Q: The target is a DUF2188 domain-containing protein from Microbacterium, possibly just one domain of it: MRHPYEVTAFVERGWWLVHAVDVGAQVRVSTLAEVESAARELYARRLGMKLADVAVTIQVYRSTPAAVIRARWIGRVRR

The starting binder is an antibody Fv: VH: QVQLQESGPGLVKPSETLSLTCTVSGGSFSNYMYIWTWIRQSPGKGLEWIGHIYGTGRIYYNPSLKSRLTISIDTSKTQFSLKLSSVTAADTAIYYCVRKVISEQSPIWGQGTMVTVSS VL: DIQMTQSPSSLSASVGDRVTITCQASQDVRDGFNWYQQKPGKAPKLLIYDATKLLTGVPSRFSGSGSGTDFTFTISSLQPEDIATYFCQHLKNRQPAFGGGTKVEIK

Backbone model:
């Protein structure tokens, strides 16, 4: 049984910054739709795991000084 | 332009609580991409990560210190703090506060403050 | 816990020499690996991230290599301003940990 790996994702000047909390790494993607797959790929690379074995939990932040839009959890947990 | 300054007592007695504050000036304080970090360095043990708090509020502690450790943030004072209880001589070190920005690779370090644990 | 073994603990070399420092992690940390320089009386400064990538402004004589468990930091031609202690760091498992450091001196 695997715990999901933590991810935070931020809007940054026309793209999304995807931060893999558990390994201190990040990557940029163009769209929100790419966030989950990019996060799983980043963790798979950094942990030496098969992509299919990577589950993530993602918190999404759309604004960081003026307002906070707390994102719904959009990750999944593998069983 | 952003500057971090550690402050607190330089001498702490064994069994007491070490309490340090990092005051941040010359830039913004509130940002979800910030990671506010404590690192210490002792002559014999080198660099040791103590813990950090994300601008989102998530806190992570070094497991070897976790039972004695509290890190907190006070946005109204633009400060973040470290409390380490039940100190011994092994806690004697230079304590650094560090700001990391997730989107950037160059952290900003404070100057460091020496804390000696002695009777 | 991931143990970091950094070697050597100290070294002396002449200006112009090639300097090599190694770190070994007890578990595979892939490329989640950094190198820091600390000059006397100063806070550490990040030089290399992701095992091989130099920060902007870091001289090209510095390089890093390796992945997994074995990492190498190299100064291709030692300069007087490179007198410092160098530290490796892994980033795995939310528990960044540093190597013991290598003090580099000029002969």
């Amino acid at each position: 049984m695997r715990h999901p790996y933590e991810v935070t994702a931020f809007v940054e000047r026309g793209w999304w910054l995807v931060h893999a909390v558990d390994v201190g790494a990040q990557v940029r993607v163009s769209t929100l739709a790419e966030v989950e797959s990019a996060a799983r790929e980043l963790y798979a690379r950094r942990l030496g795991m098969k992509l299919a074995d990577v589950a993530v939990t993602i918190q999404v932040y759309r604004s960081t000084p003026a307002a906070v839009i707390r994102a719904r959890w959009i990750g999944r947990v593998r069983r | 332009q952003v500057q971090l300054q550690e402050s607190g007592p330089g001498l702490v007695k064994p069994s007491e609580t070490l309490s340090l504050t990092c005051t941040v000036s010359g830039g913004s304080f509130s940002n979800y991409m910030y990671i506010w970090t404590w690192i210490r360095q002792s002559p014999g043990k080198g660099l040791e990560w103590i813990g950090h708090i994300y601008g989102t509020g998530r806190i992570y502690y070094n497991p070897s210190l976790k039972s004695r450790l509290t890190i907190s943030i006070d946005t109204s004072k633009t400060q973040f703090s470290l409390k380490l209880s039940s100190v011994t001589a092994a806690d004697t070190a230079i304590y650094y506060c560090v700001r990391k920005v997730i989107s950037e690779q160059s952290p900003i370090w404070g100057q460091g403050t020496m804390v000696t644990v002695s009777s | 816990d991931i143990q970091m073994t950094q070697s050597p603990s100290s070294l002396s070399a002449s200006v112009g020499d090639r300097v090599t420092i190694t770190c070994q992690a007890s578990q595979d940390v892939r490329d989640g690996f950094n190198w820091y320089q600390q000059k006397p009386g100063k806070a550490p400064k990040l030089l290399i991230y992701d095992a091989t990538k130099l920060l902007t402004g870091v001289p090209s004589r510095f390089s890093g290599s390796g992945s997994g468990t074995d990492f190498t930091f190299t100064i291709s031609s030692l300069q007087p301003e490179d007198i410092a202690t160098y530290f490796c760091q892994h980033l795995k498992n939310r528990q960044p940990a540093f190597g013991g450091g290598t003090k580099v001196e000029i002969k």

Where do they meet?

A: VH lies across target strands bearing Glu6, Phe10, His19 and Tyr61. VL meets the target loop at Asp22 and a helix bearing Arg46. Binder residues are labelled VH or VL, numbered sequentially along each chain; all others are the target's. Every structure and outcome here is computed, not measured.

Q: Does changing VH Tyr32 to Asp, VH Arg58 to Ile and VL Leu91 to Ile improve affinity?

A: No, predicted affinity drops. VH Tyr32 packs against Phe10, Tyr61, Thr64 and Val68, VH Arg58 pairs with Glu6, and VL Leu91 only grazes the target. The variant has no reliable pose, so blame is hard to assign. The starting design remains the incumbent.

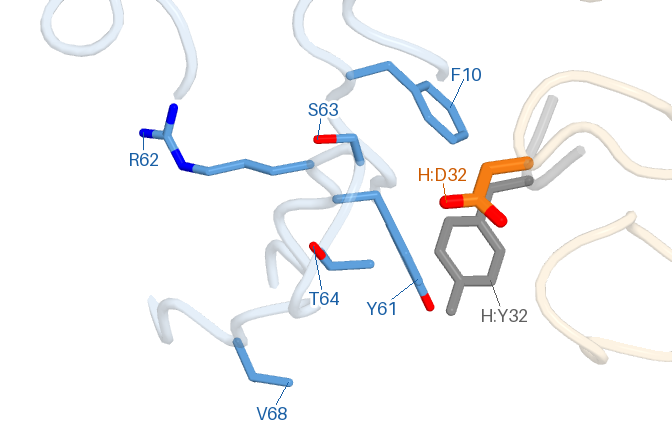
VH Tyr32 to Asp near Phe10 and Tyr61, with the old side chain gray, the new orange and target residues blue. Dashes in these pictures mark polar contacts in a single prediction; the text counts only contacts that most of the models share.

Q: Are VH Thr56 to Phe, VL Lys92 to Tyr and VL Asn93 to Tyr bad news for binding?

A: No, they are predicted to be good news, and this becomes the incumbent. VH Phe56 extends threonine's contact with Tyr61 to Thr8 and Phe10. VL Tyr92 packs against Leu47, which lysine only brushed, and VL Tyr93 trades a backbone hydrogen bond with Asp22 for packing on Tyr5 and Asp22. Together the rings probably bury more surface, outweighing VL Arg94's lost salt bridge with Glu6.

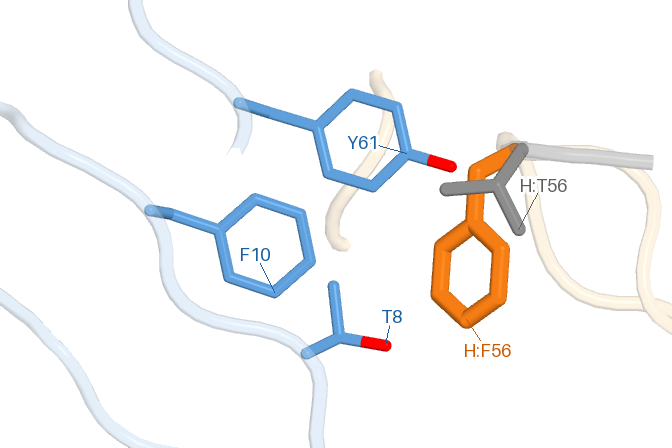
VH Thr56 to Phe beside Thr8, Phe10 and Tyr61.

Q: Does the VL Gly32 to Glu variant lose affinity?

A: Yes, predicted affinity is lost. Glycine hardly touches Arg46, whereas glutamate forms a salt bridge with it. But VL Asp31 loses its bridges to Arg45 and Arg46, and VL Arg30 its packing on Arg46, so the new pair seems to displace existing contacts.

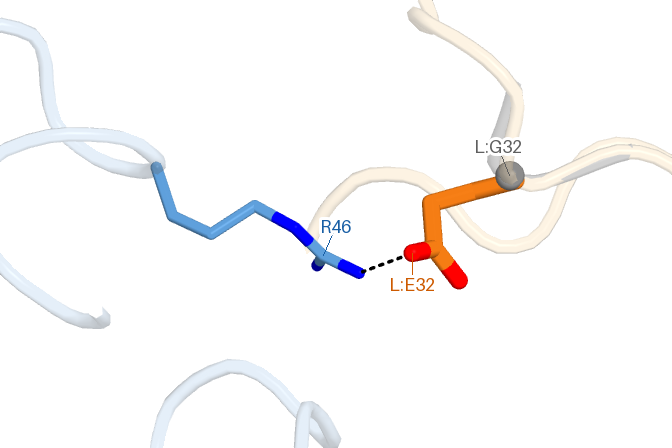
VL Gly32 to Glu beside Arg46, with the old binder laid onto the new pose.

Q: Suppose VH Phe56 to Ile and VL Arg94 to Met were present. Would this be a poorer binder?

A: Yes, a far poorer one in the prediction. Isoleucine keeps Tyr61 but misses Thr8 and Phe10. Methionine keeps the backbone hydrogen bond with Asp22 but cannot form arginine's salt bridge. Either loss could matter.

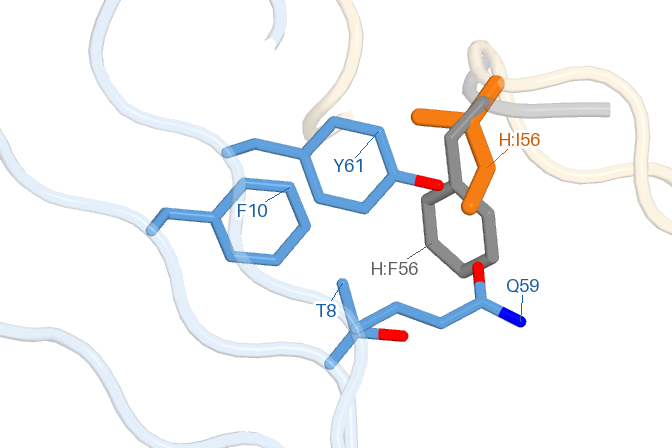
VH Phe56 to Ile near Thr8, Phe10 and Tyr61.

Q: Does VL Gly32 to Leu improve affinity?

A: No, computed affinity drops, although leucine adds packing on Val23 and Arg46. The contacts don't explain this. With glutamate also worse, the CDR-L1 loop may need glycine's small size or backbone freedom.

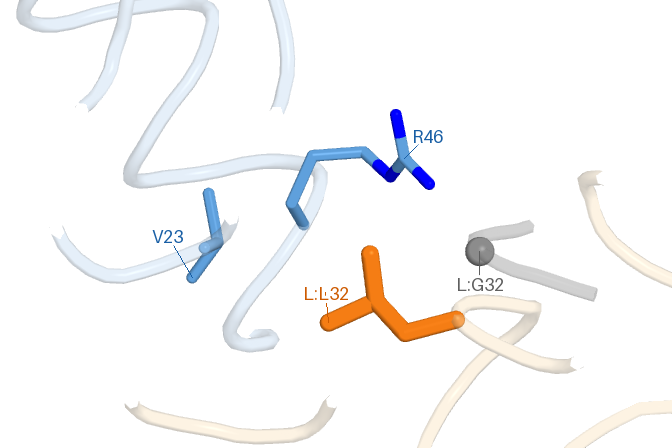
VL Gly32 to Leu beside Val23 and Arg46.

Q: Are VH Gly55 to Leu, VH Phe56 to Ile and VL Tyr92 to Arg bad news?

A: Yes, very bad news for predicted binding, with no dependable pose. The changes remove the rings lying against Phe10 and Leu47 and add bulk at VH Gly55, which has no stable target contact. Their effects cannot be separated.

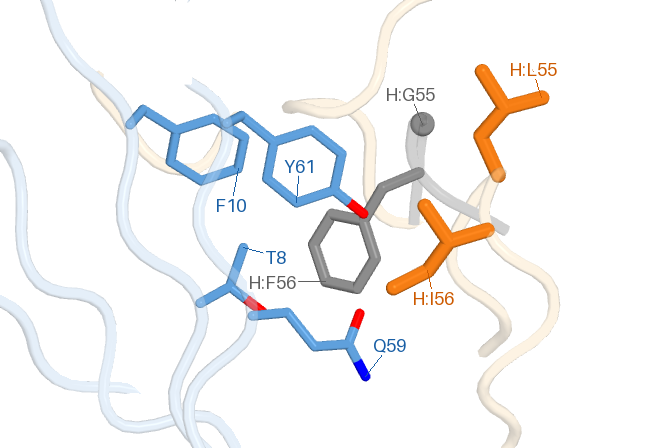
VH Gly55 to Leu and VH Phe56 to Ile near Thr8, Phe10 and Tyr61.

Q: Does the variant with VH Tyr32 to Asn, VH Tyr54 to Gly and VL Asp31 to Asn lose affinity?

A: Yes, the predicted loss is large, and the pose is uncertain. In the incumbent, VH Tyr32 covers Phe10 and Tyr61, VH Tyr54 hydrogen-bonds to His19 and packs on Val21, and VL Asp31 pairs with Arg45 and Arg46. Losing both rings and the charge probably weakens both sides of the interface.

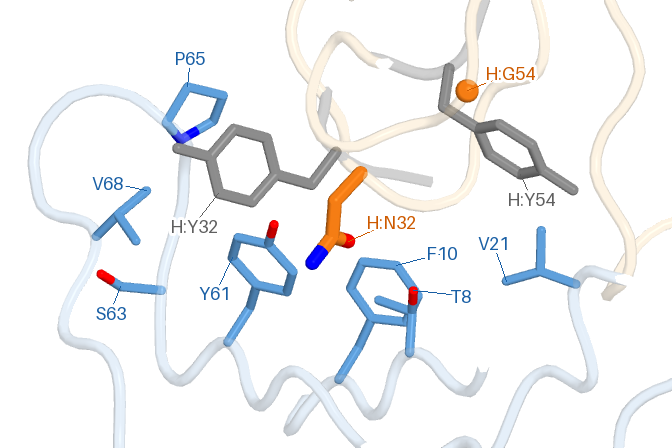
VH Tyr32 to Asn and VH Tyr54 to Gly near Phe10, Val21 and Tyr61, with the variant laid onto the earlier pose.

Q: Suppose we had VH Met33 to Trp, VH Phe56 to Asp and VL Tyr93 to Lys. Would binding be poorer?

A: Yes, it is expected to be poorer. Tryptophan keeps Phe10 but loses Glu12. Aspartate hydrogen-bonds to Tyr61 but gives up Thr8 and Phe10, and lysine leaves Tyr5 and Asp22 for Leu47. The new hydrogen bond apparently does not repay the lost packing.

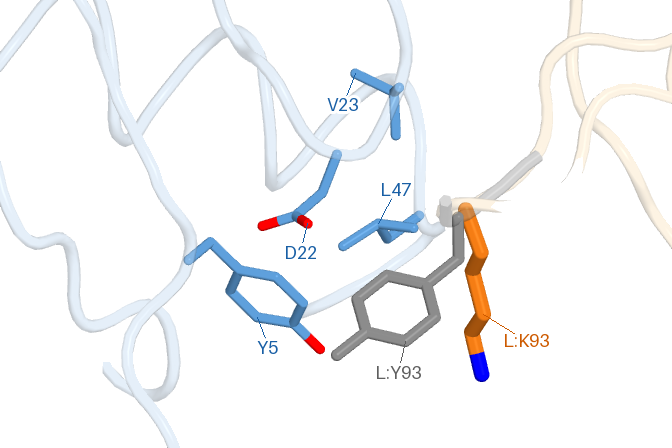
VL Tyr93 to Lys among Tyr5, Asp22 and Leu47.

Q: Do VH Tyr32 to Arg, VL Asp50 to Ser and VL Tyr93 to Phe improve affinity?

A: No, modelled affinity drops. Arginine retains only Tyr61 from tyrosine's patch, and serine loses the salt bridge with Arg46. Phenylalanine still packs on Tyr5 and Asp22, making it the least likely cause.

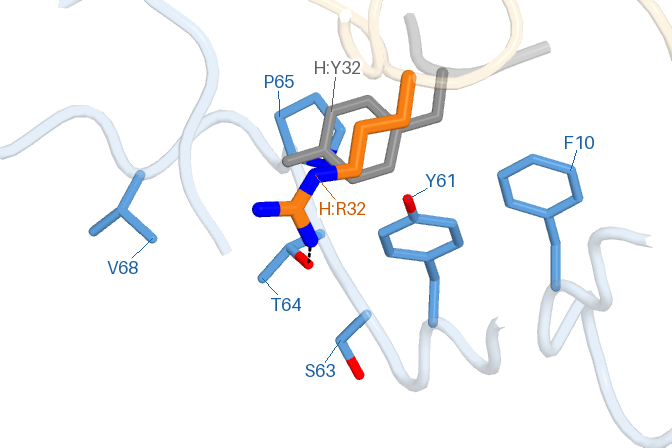
VH Tyr32 to Arg near Phe10, Tyr61 and Thr64.

Q: Is VH Ile102 to Arg bad news?

A: Yes, it is predicted to be very bad, leaving no trustworthy pose. This CDR-H3 isoleucine nestles among Phe10, Leu17, His19 and Gln26, with a backbone hydrogen bond to Gln26. A long, charged side chain probably cannot settle into that largely nonpolar spot.

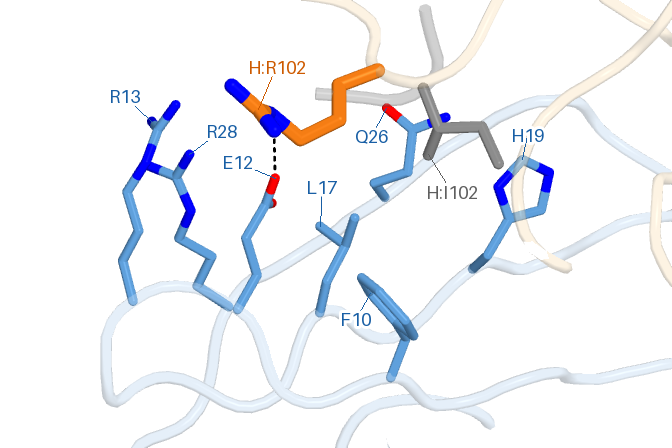
VH Ile102 to Arg among Phe10, Leu17, His19 and Gln26.

Q: Does the VH Ser103 to Ile variant lose affinity?

A: Yes, by prediction it does. Serine lightly touches Leu17 and Arg28, while isoleucine packs on Leu17. That added contact leaves the loss unexplained.

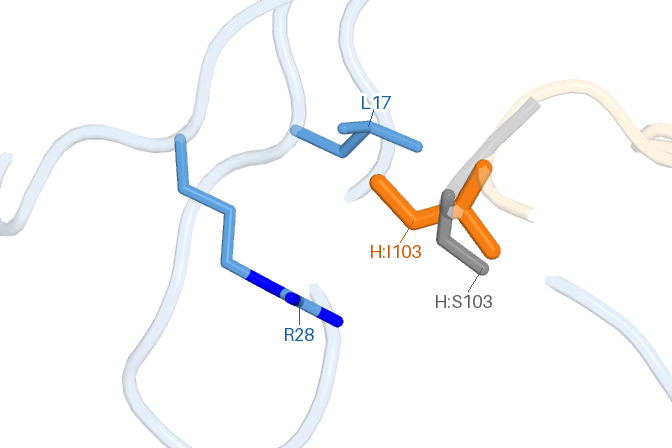
VH Ser103 to Ile beside Leu17 and Arg28.

Q: Suppose VH Tyr32 to Phe and VH Tyr60 to Lys were present. Would it bind more poorly?

A: No, predicted binding is about as good as before, and the incumbent stays. Phenylalanine keeps Phe10, Tyr61 and Thr64, suggesting that the ring matters more than the hydroxyl. Lysine still touches Val21 and adds salt bridges with Glu6 and Asp22, while VL Asp50 loses its bridge with Arg46. Gains and losses may cancel.

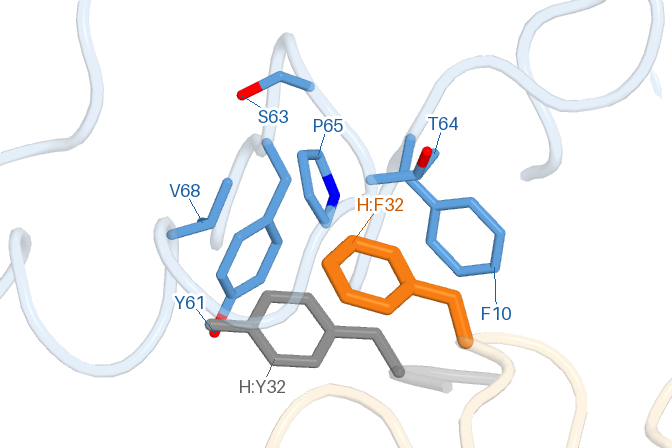
VH Tyr32 to Phe near Phe10, Tyr61 and Thr64.

Q: Do VL Asp31 to Glu and VL Leu91 to Tyr improve affinity?

A: Yes, predicted affinity improves, giving a new incumbent. Glutamate keeps the salt bridge with Arg45, loses the one with Arg46, and packs against both. Tyrosine reaches Val23, Gly24 and Arg46, where leucine only skimmed Val23. VL Tyr92 also gains a hydrogen bond to the Leu47 backbone. The pair seems to seat VL more snugly.

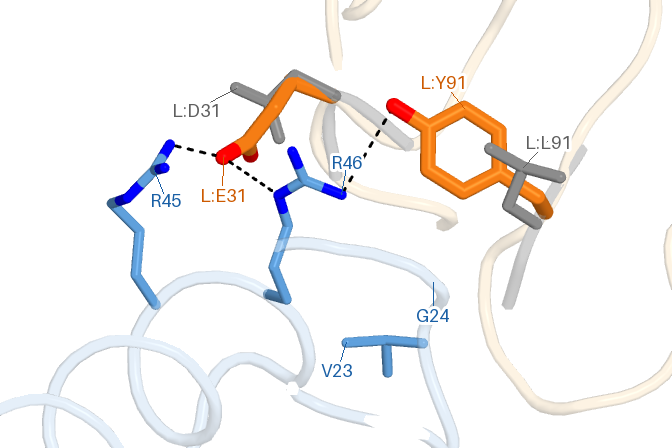
VL Asp31 to Glu and VL Leu91 to Tyr beside Val23, Gly24, Arg45 and Arg46.

Q: Are VH Tyr60 to Lys and VL Tyr91 to His bad news?

A: Yes, bad news for computed binding. Lysine again pairs with Glu6 and Asp22, but this time loses Val21. Histidine swaps tyrosine's broad packing for a hydrogen bond to the Val23 backbone. Polar gains again seem not to make up for lost packing.

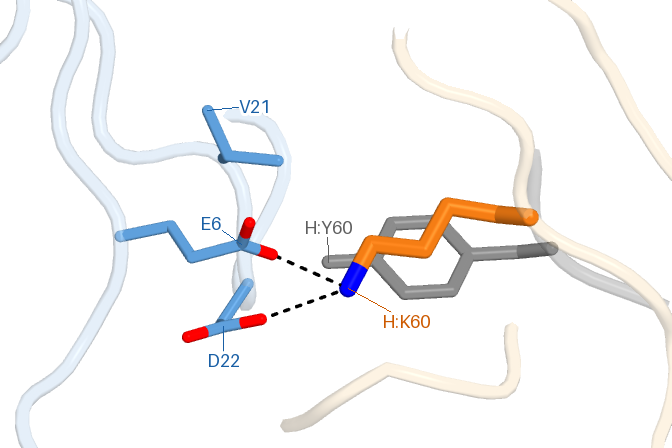
VH Tyr60 to Lys near Glu6, Val21 and Asp22.

Q: Does the VH Tyr60 to Phe variant lose affinity?

A: No, it gains predicted affinity and becomes the incumbent. The ring stays on Val21, the hydrogen bond to Asp22 goes, and VL Arg94 regains its salt bridge with Glu6. Removing the hydroxyl may let that arginine sit better between the two acids.

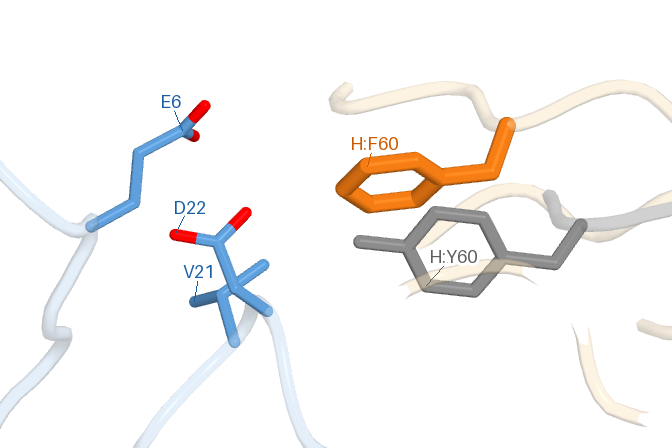
VH Tyr60 to Phe near Glu6, Val21 and Asp22.

Q: Which design is best overall?

A: That one, predicted to bind far better than the start, with a confidently modelled interface. It carries VH Phe56 and Phe60 with VL Glu31, Tyr91, Tyr92 and Tyr93: VH: QVQLQESGPGLVKPSETLSLTCTVSGGSFSNYMYIWTWIRQSPGKGLEWIGHIYGFGRIFYNPSLKSRLTISIDTSKTQFSLKLSSVTAADTAIYYCVRKVISEQSPIWGQGTMVTVSS VL: DIQMTQSPSSLSASVGDRVTITCQASQDVREGFNWYQQKPGKAPKLLIYDATKLLTGVPSRFSGSGSGTDFTFTISSLQPEDIATYFCQHYYYRQPAFGGGTKVEIK

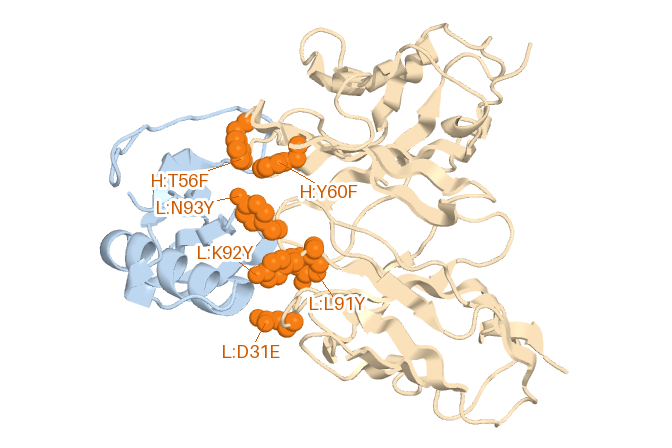
The final complex, with the target pale blue, the binder pale orange and side chains differing from the start as orange spheres.

Q: What does this target want from a binder?

A: The predictions favor aromatic rings at VH 32 and 56 around Tyr61 and Phe10, VH Tyr54 on His19, VH Phe60 on Val21, and nonpolar VH Ile102 beside Leu17. They favor tyrosines at VL 91 to 93 against Val23, Leu47 and Tyr5. Complementary charges complete the interface: VH Arg58 at Glu6, VL Arg94 at Glu6 and Asp22, and VL Glu31 at Arg45. Many of these preferences rest on combined changes.

The predictions disfavor charge at VH 102, added bulk at VL Gly32 or VH Ser103, and giving up ring packing for an extra salt bridge or hydrogen bond.